Designing a minibinder against a peptidase M15A domain protein

The target is the peptidase M15A C-terminal domain-containing protein from Desulfovibrio piger.

Target sequence: MYTCKYFGIKELVCPDWYHFASKRGGVDKLWVMLDERILRTIDKLRDKFGPIIINNWGAGGPRKESGLRVFDTPTGAACSPHKVGKAVDFLCKNCSPKEVYEEFVAAGCTKPGFRDRTDDAAVPWKLLARYEYFPGMTWTHIDVMDALGNGDGSIRVIAG

Starting binder sequence: GKNFKLQIDQDFELNGKKYRPREKLGVKDLEDEDELFEILMKEWPKIMRRLDEKIEKVQEKEQ

In silico complex, binder last:
Amino acid sequence: MYTCKYFGIKELVCPDWYHFASKRGGVDKLWVMLDERILRTIDKLRDKFGPIIINNWGAGGPRKESGLRVFDTPTGAACSPHKVGKAVDFLCKNCSPKEVYEEFVAAGCTKPGFRDRTDDAAVPWKLLARYEYFPGMTWTHIDVMDALGNGDGSIRVIAG
Amino acid sequence: GKNFKLQIDQDFELNGKKYRPREKLGVKDLEDEDELFEILMKEWPKIMRRLDEKIEKVQEKEQ
């Protein structure tokens, strides 16, 4: 079981999951519902880009659905990787979604074979299957849902 | 959500195929939420890993 260096569980699950576990004294057990590949990746995002926001409902903010979701949420796609603990939406305090995207592209994330690389530029990101970037949005979606990724070892970029 | 059982009982659908987490966990008729929570905490990583692998096999077959 992996638990994040930089994130508490409230930042990674919706209120319904948190309260379900809290009623049973099992909040710390919720980490098993999040794929360790996405958890390792968001810690590396924090190392690279500084403070990032996923959920902030625990601090009174409006973001509730940027990590693990319940199955019947109206938020997002019916078959969202968020519902199985394989996805995160994030934003950086110190850089834009465009700047993060440009760093990923510069590292070669869209090139065939990227996910097989062992160099420092690839290793933090190569667990990702998909990356969603739409100019003008304030957040970025990432996931480790390999079945929805590319077959050539690149990261699948979903763009508007 | 008021009824957590209903929130996790919905079909997970991908590429037109439905997947039923409670059925895969063998807890389809389980009403005890404390027992459900214990089973989810124990089996979730295994079940969700197998779900991902099953989807991949379907995509390979369709190519």

All structures and binding effects described here are predicted by computation, and none is an experimental result.

Round 1 makes L30I in the binder's second strand and Q59K in its helix. The starting design cannot be placed reliably on the target, so neither old residue has known contacts. The pair is predicted to boost binding and gives the first working design. Lys59 hydrogen bonds to the backbone of target Asp146, while Ile30 has no consistent contact. The new bond may help anchor the helix, but the two mutations cannot be credited separately.

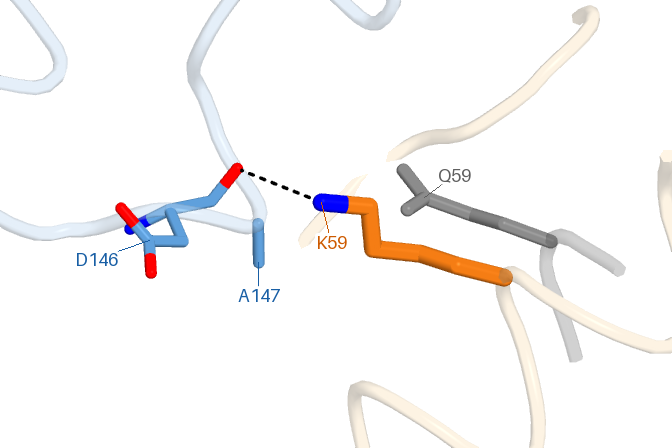
Q59K near target Asp146 and Ala147, with the old binder laid onto the new pose; in close-ups the old side chain is gray, the new one orange and target residues blue. These views use one predicted model apiece and draw its polar contacts as dashes; a bond that most other predictions lack is treated as absent in the text.

Round 2 tries D52R in the helix. Asp52 forms salt bridges with target Arg37 and Lys86, though it also lies near the like charge of target Asp35. Predicted binding is much weaker, and the mutation is dropped. The variant has no dependable placement, probably because a long, positive side chain is repelled by the two basic target residues.

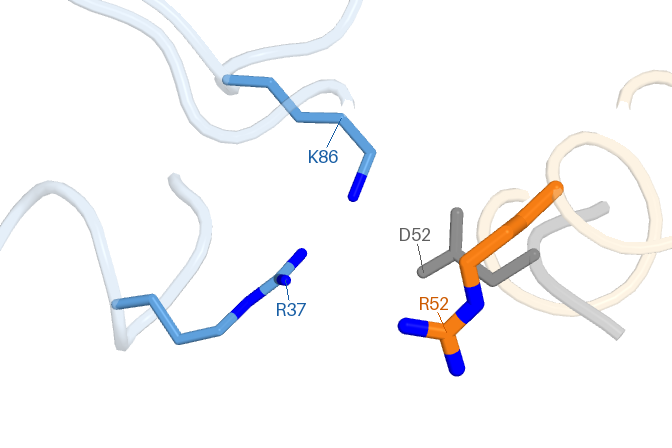
D52R beside target Arg37 and Lys86.

Round 3 swaps two helix charges with E53R and K57E. Neither old residue consistently touches the target. Predicted binding is essentially unchanged, and the working design stays. The new side chains also remain clear of the interface, which likely explains the tolerance. Binder Lys59 loses its hydrogen bond to target Asp146 at no evident cost.

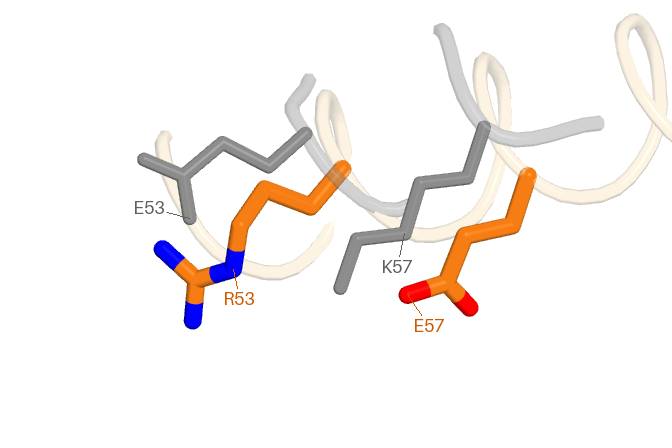
E53R and K57E, with no target residue close enough to draw.

Round 4 combines N3T in the first strand with P45D in the helix. Asn3 rests against target Val70, and Pro45 only grazes target Val32. The variant is predicted to bind about as tightly as before and is not adopted. Thr3 loses the contact, while Asp45 still skims Val32. Elsewhere, small changes may cancel: binder Met41 reaches target Val32, for instance, as binder Phe12 leaves target Ala147.

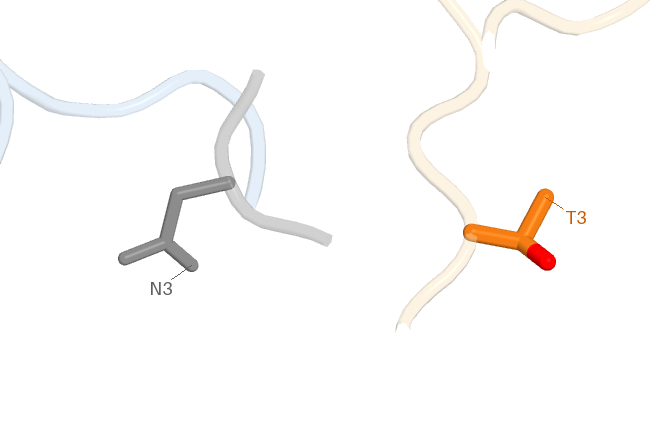
N3T, with the old binder laid onto the new pose and no target residue close enough to draw.

Round 5 makes E33D and F37I in the helix. Glu33 lies against target Phe20 and holds target Arg24 through a salt bridge and a backbone hydrogen bond. Phe37 nestles among target Phe20, Ala21, Arg24, Gly26 and Lys29. The pair is predicted to destabilize the complex severely and is discarded. No reliable binding mode remains. Isoleucine probably cannot fill the space of the aromatic ring, although the shorter acid at 33 may contribute.

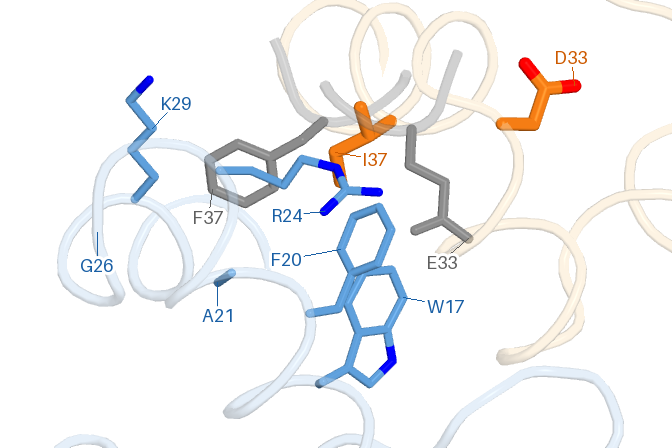
F37I and E33D among target Trp17, Phe20, Ala21, Arg24, Gly26 and Lys29.

Round 6 pairs I8T with D52S. Ile8, in the first strand, sits against target Phe71, and Asp52 bridges to target Arg37 and Lys86. The mutations are predicted to leave binding much as it was and are not kept. Thr8 only brushes Phe71, and Ser52 lies against Lys86. The binder shifts, bringing its Leu51 onto target Phe71 and Val84, which may offset the losses. The salt bridges at 52 thus seem dispensable, suggesting that the trouble in round 2 is arginine's charge or bulk.

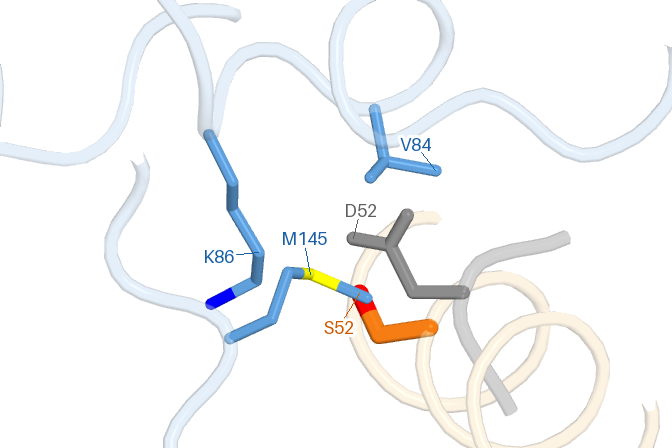
D52S near target Val84, Lys86 and Met145, with the old binder laid onto the new pose.

Round 7 introduces M41E alone. Met41 extends from the helix onto target Lys29, Leu30 and Met33. This is predicted to diminish binding sharply, so methionine stays. The variant cannot be positioned with confidence. Despite the nearby lysine, the patch is largely nonpolar, and burying a carboxylate there probably costs more than any charge pairing returns.

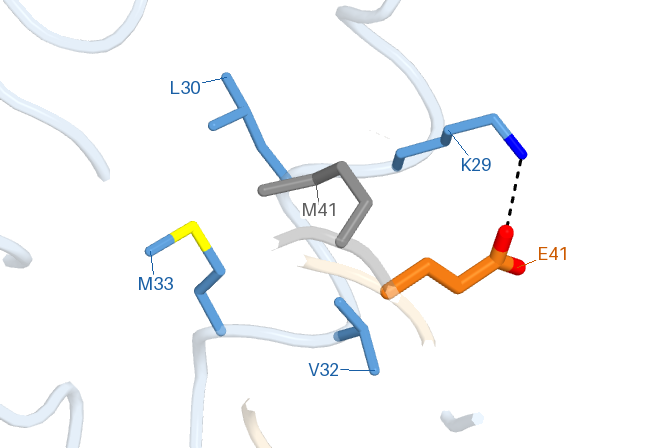
M41E against target Lys29, Leu30, Val32 and Met33.

Round 8 tests P21L in the second strand, where Pro21 makes no lasting target contact. The variant is predicted to bind much more tightly and becomes the working design. Leu21 is also clear of the target. Binder Ile55 gains contact with target Asp146, while binder Phe4 leaves target Trp17 and Phe20, changes that hardly explain the gain. Proline lacks the backbone NH used in strand pairing, so replacing it may improve the binder's own fold.

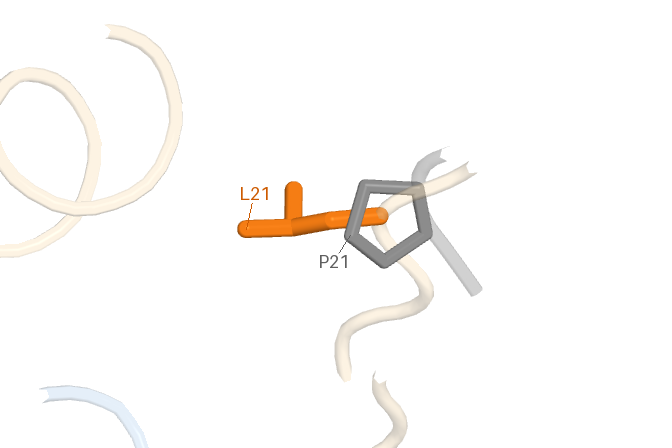
P21L, with no target residue close enough to draw.

Round 9 brings Q10N and E33Y. Gln10, in the first strand, lies on target Met145, and Glu33 meets target Phe20 and forms a salt bridge with Arg24. Predicted binding is weaker, and neither mutation is retained. Asn10 still touches Met145. Tyr33 keeps Phe20 but cannot make the salt bridge, and binder Leu36 comes off Phe20. Either shorter reach at 10 or crowding by the ring at 33 could be responsible.

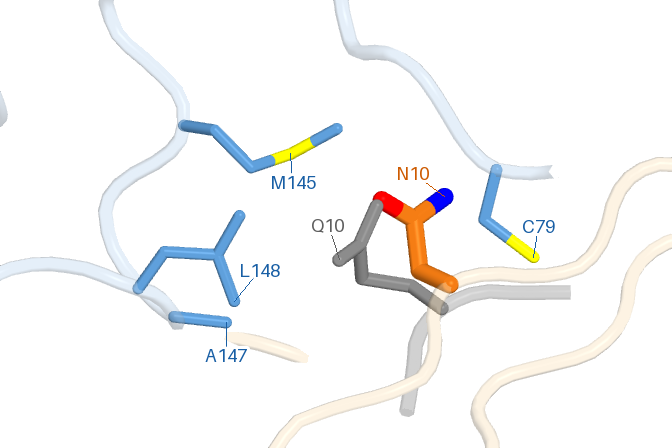
Q10N near target Cys79, Met145, Ala147 and Leu148.

Round 10 makes I8V and D34Q. Ile8 contacts target Phe71, and Asp34, in the helix, forms a salt bridge with target Arg24. Together they are predicted to diminish binding and are set aside. Val8 keeps Phe71, while Gln34 lies along Arg24 and hydrogen bonds to its backbone. Binder Glu33 and Phe37 lose their contacts with target Phe20 and Gly26, respectively. A neutral amide may be a poor substitute for the charge pair, though the smaller residue at 8 could also matter.

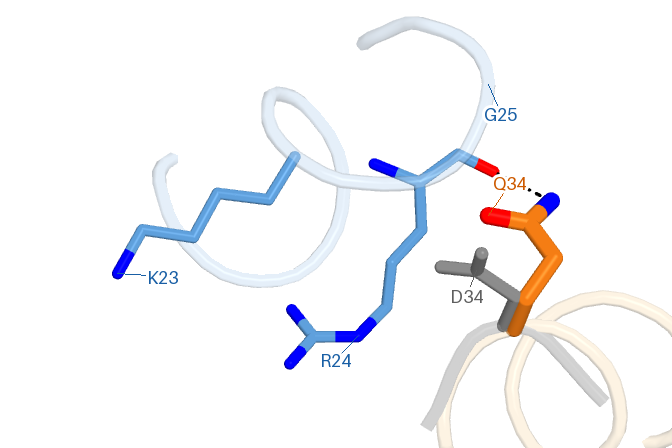
D34Q beside target Lys23, Arg24 and Gly25.

Round 11 restores two starting residues with L21P and K59Q. Leu21 is away from the interface, and Lys59 sits near the like charge of target Arg115. The variant is predicted to bind far more weakly, so Leu21 and Lys59 remain. Gln59 hydrogen bonds to the backbone of target Ala147, but the binder moves and loses contacts with target Met145, Asp146 and Ala147 at other positions. Given round 8, the returning proline, still out of contact, could account for the drop, leaving the value of Lys59 uncertain.

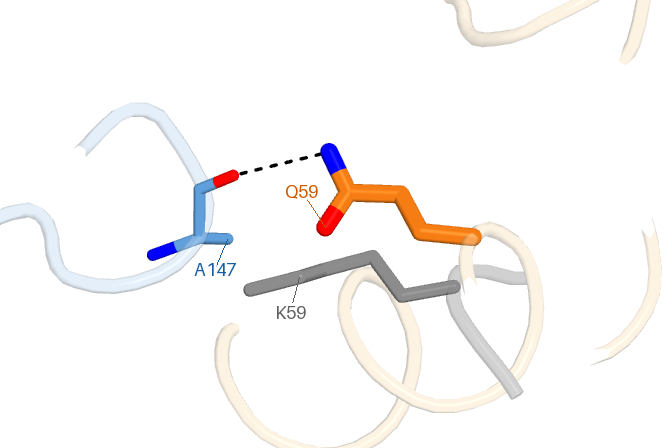
K59Q near target Ala147, with the old binder laid onto the new pose.

Round 12 tries E33L, replacing the glutamate that touches target Phe20 and pairs with target Arg24. Predicted binding holds about level, and the working design keeps Glu33. Leu33 lies against both target residues. Nonpolar contact apparently makes up for the salt bridge, perhaps because binder Asp34 is still there to balance the arginine.

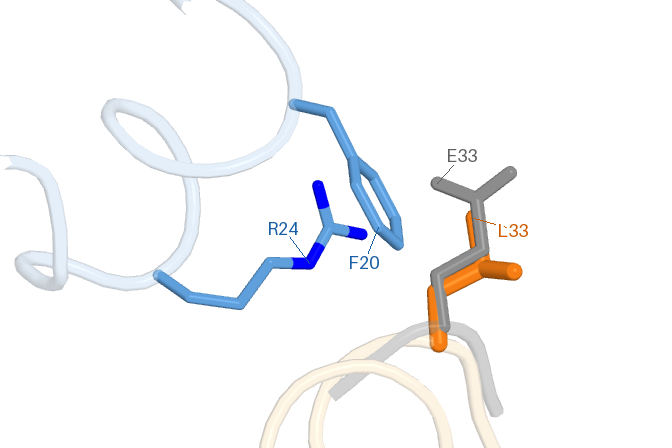
E33L against target Phe20 and Arg24.

Round 13 makes Q10S, shortening the side chain that rests on target Met145. The mutation is predicted to destabilize the complex and is not carried forward. Ser10 makes only glancing contact with target Met145 and Ala147. This site seems to need glutamine's length, which would also fit the result with asparagine in round 9.

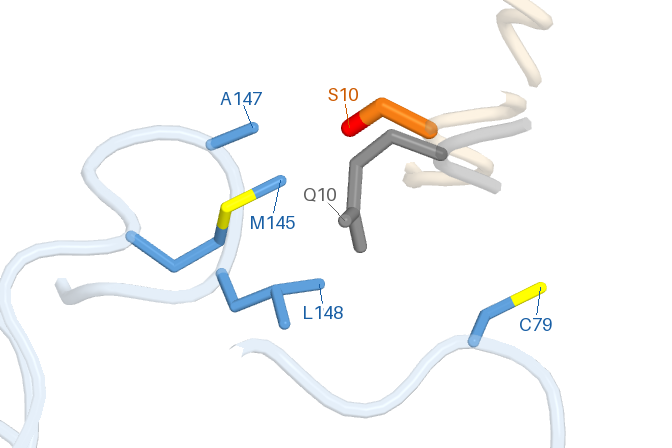
Q10S near target Cys79, Met145, Ala147 and Leu148.

Round 14 combines M48R and E56D in the helix. Met48 covers target Val84, while Glu56 has no regular target contact. Predicted binding is far weaker, and both are dropped. Arg48 hydrogen bonds to the backbone of target Val32, Met33 and Leu34 and lies against target Lys86. Asp56 stays out of contact, and binder Ile55 loses target Asp146. The new bonds probably cannot repay giving up a nonpolar contact and placing a positive charge beside a lysine, though aspartate may also weaken the helix.

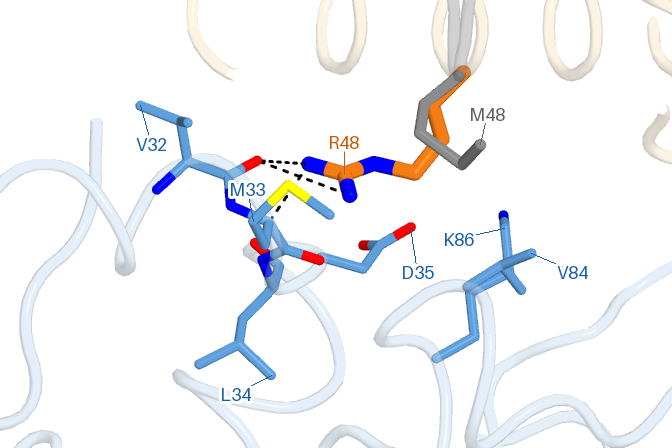
M48R among target Val32, Met33, Leu34, Asp35, Val84 and Lys86.

Round 15 pairs Q10D with D34A. Gln10 sits on target Met145, and Asp34 is bridged to target Arg24. The pair is predicted to diminish binding greatly and is rejected. No trustworthy arrangement of the complex emerges. A short, charged residue beside Met145 and a lost salt bridge are both plausible causes, in line with rounds 13 and 10.

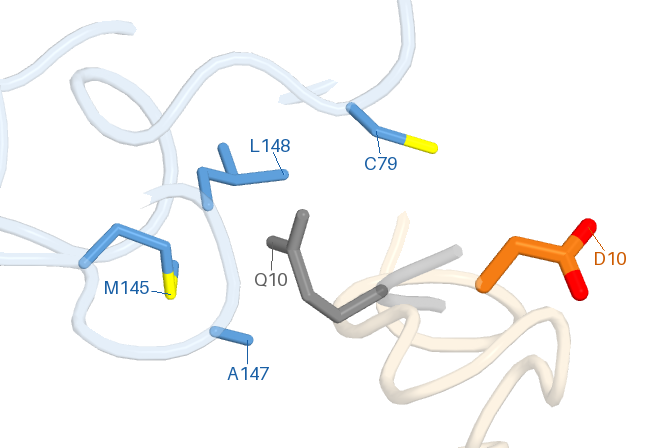
Q10D near target Cys79, Met145, Ala147 and Leu148, with the variant laid onto the earlier design's pose.

Round 16 introduces E33W and L51K in the helix. Glu33 engages target Phe20 and Arg24, and Leu51 lightly touches target Lys86. These are predicted to destabilize the complex markedly, so the working design stands. The variant finds no convincing position on the target. Tryptophan may be too bulky where leucine fits, and Lys51 may be repelled by Lys86, but the effects cannot be separated.

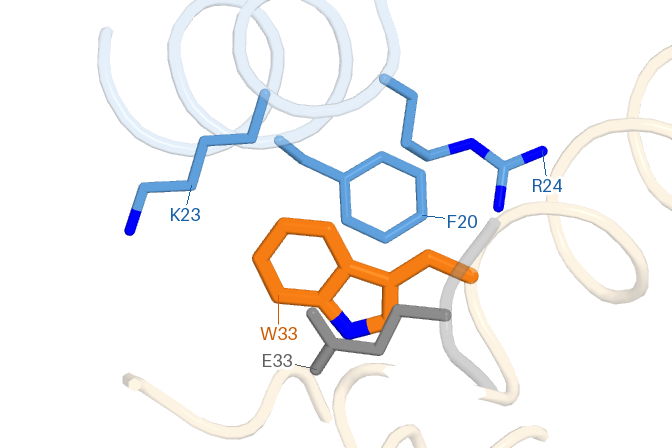
E33W beside target Phe20, Lys23 and Arg24.

Round 17 makes Q7M in the first strand and R49K in the helix. Neither old residue has a persistent target contact. The pair is predicted to boost binding substantially, and both enter the working design. The new residues also stay off the target. However, binder Gln10 gains a hydrogen bond to the backbone of target Ser80, binder Leu51 reaches target Val84, and binder Ile55 reaches target Lys86. Binder Phe12 leaves target Ala147, and binder Trp44 loses a hydrogen bond to the backbone of target Met33. The benefit appears indirect, perhaps through better seating of strand and helix, and cannot be assigned to either mutation.

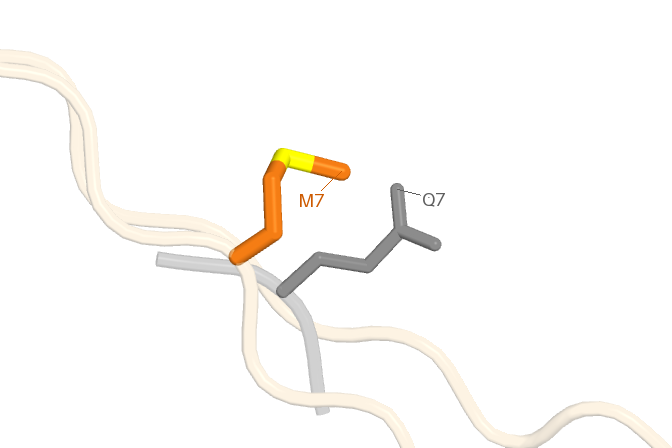
Q7M, with no target residue close enough to draw.

Round 18 tests I55Y in the helix. Ile55 fits among target Lys86, Met145, Asp146 and Ala147. The variant is predicted to bind much more weakly, and isoleucine is retained. Tyr55 keeps only Met145 and Ala147. Binder Trp44 regains its hydrogen bond, but the Gln10 bond to target Ser80 disappears, as do the contacts of binder Leu51 with target Val84 and binder Val58 with target Ala147. The ring is probably too large and pushes neighboring residues out of place.

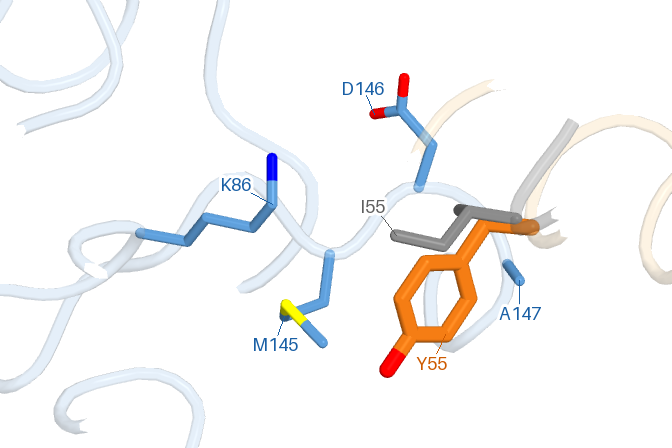
I55Y among target Lys86, Met145, Asp146 and Ala147.

The best design overall comes from round 17 and carries Q7M, P21L, L30I, R49K and Q59K. It has a confidently modelled interface, and its predicted binding is far stronger than that of the starting design.

Final binder sequence: GKNFKLMIDQDFELNGKKYRLREKLGVKDIEDEDELFEILMKEWPKIMKRLDEKIEKVKEKEQ

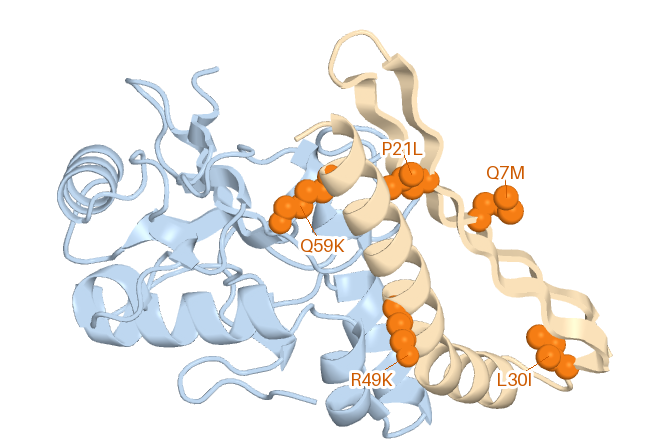
The whole final complex, with the target pale blue, the binder pale orange and side chains that differ from the start as orange spheres.

The predictions favor a binder helix that presents a nonpolar face to this target. Binder Phe37 fills the site around target Phe20 and Arg24, Met41 covers target Leu30 and Met33, Trp44 and Met48 meet target Val84, and Ile55 fits beside target Met145 and Ala147. Single mutations support an uncharged, greasy side chain at 41 and a compact one at 55. The evidence for an aromatic ring at 37 and methionine at 48 comes from paired mutations, and Trp44 is untested. On the first strand, Leu6 and Ile8 cover target Phe71, and position 10 prefers glutamine, long enough to reach target Met145 and the backbone of Cys79 and Ser80.

At the edges, the predictions lean toward an acid at binder position 34 facing target Arg24, and accept glutamate or leucine at 33. Position 52 takes aspartate or, in the one pairing tried, serine. They disfavor positive charge near target Arg37 and Lys86, an acid at 41, shorter residues at 10, and large rings at 55 and possibly 33. They also favor attention to positions outside the interface: the largest predicted gains come from replacing the strand proline at 21 and from Met7 with Lys49, none of which steadily touches the target.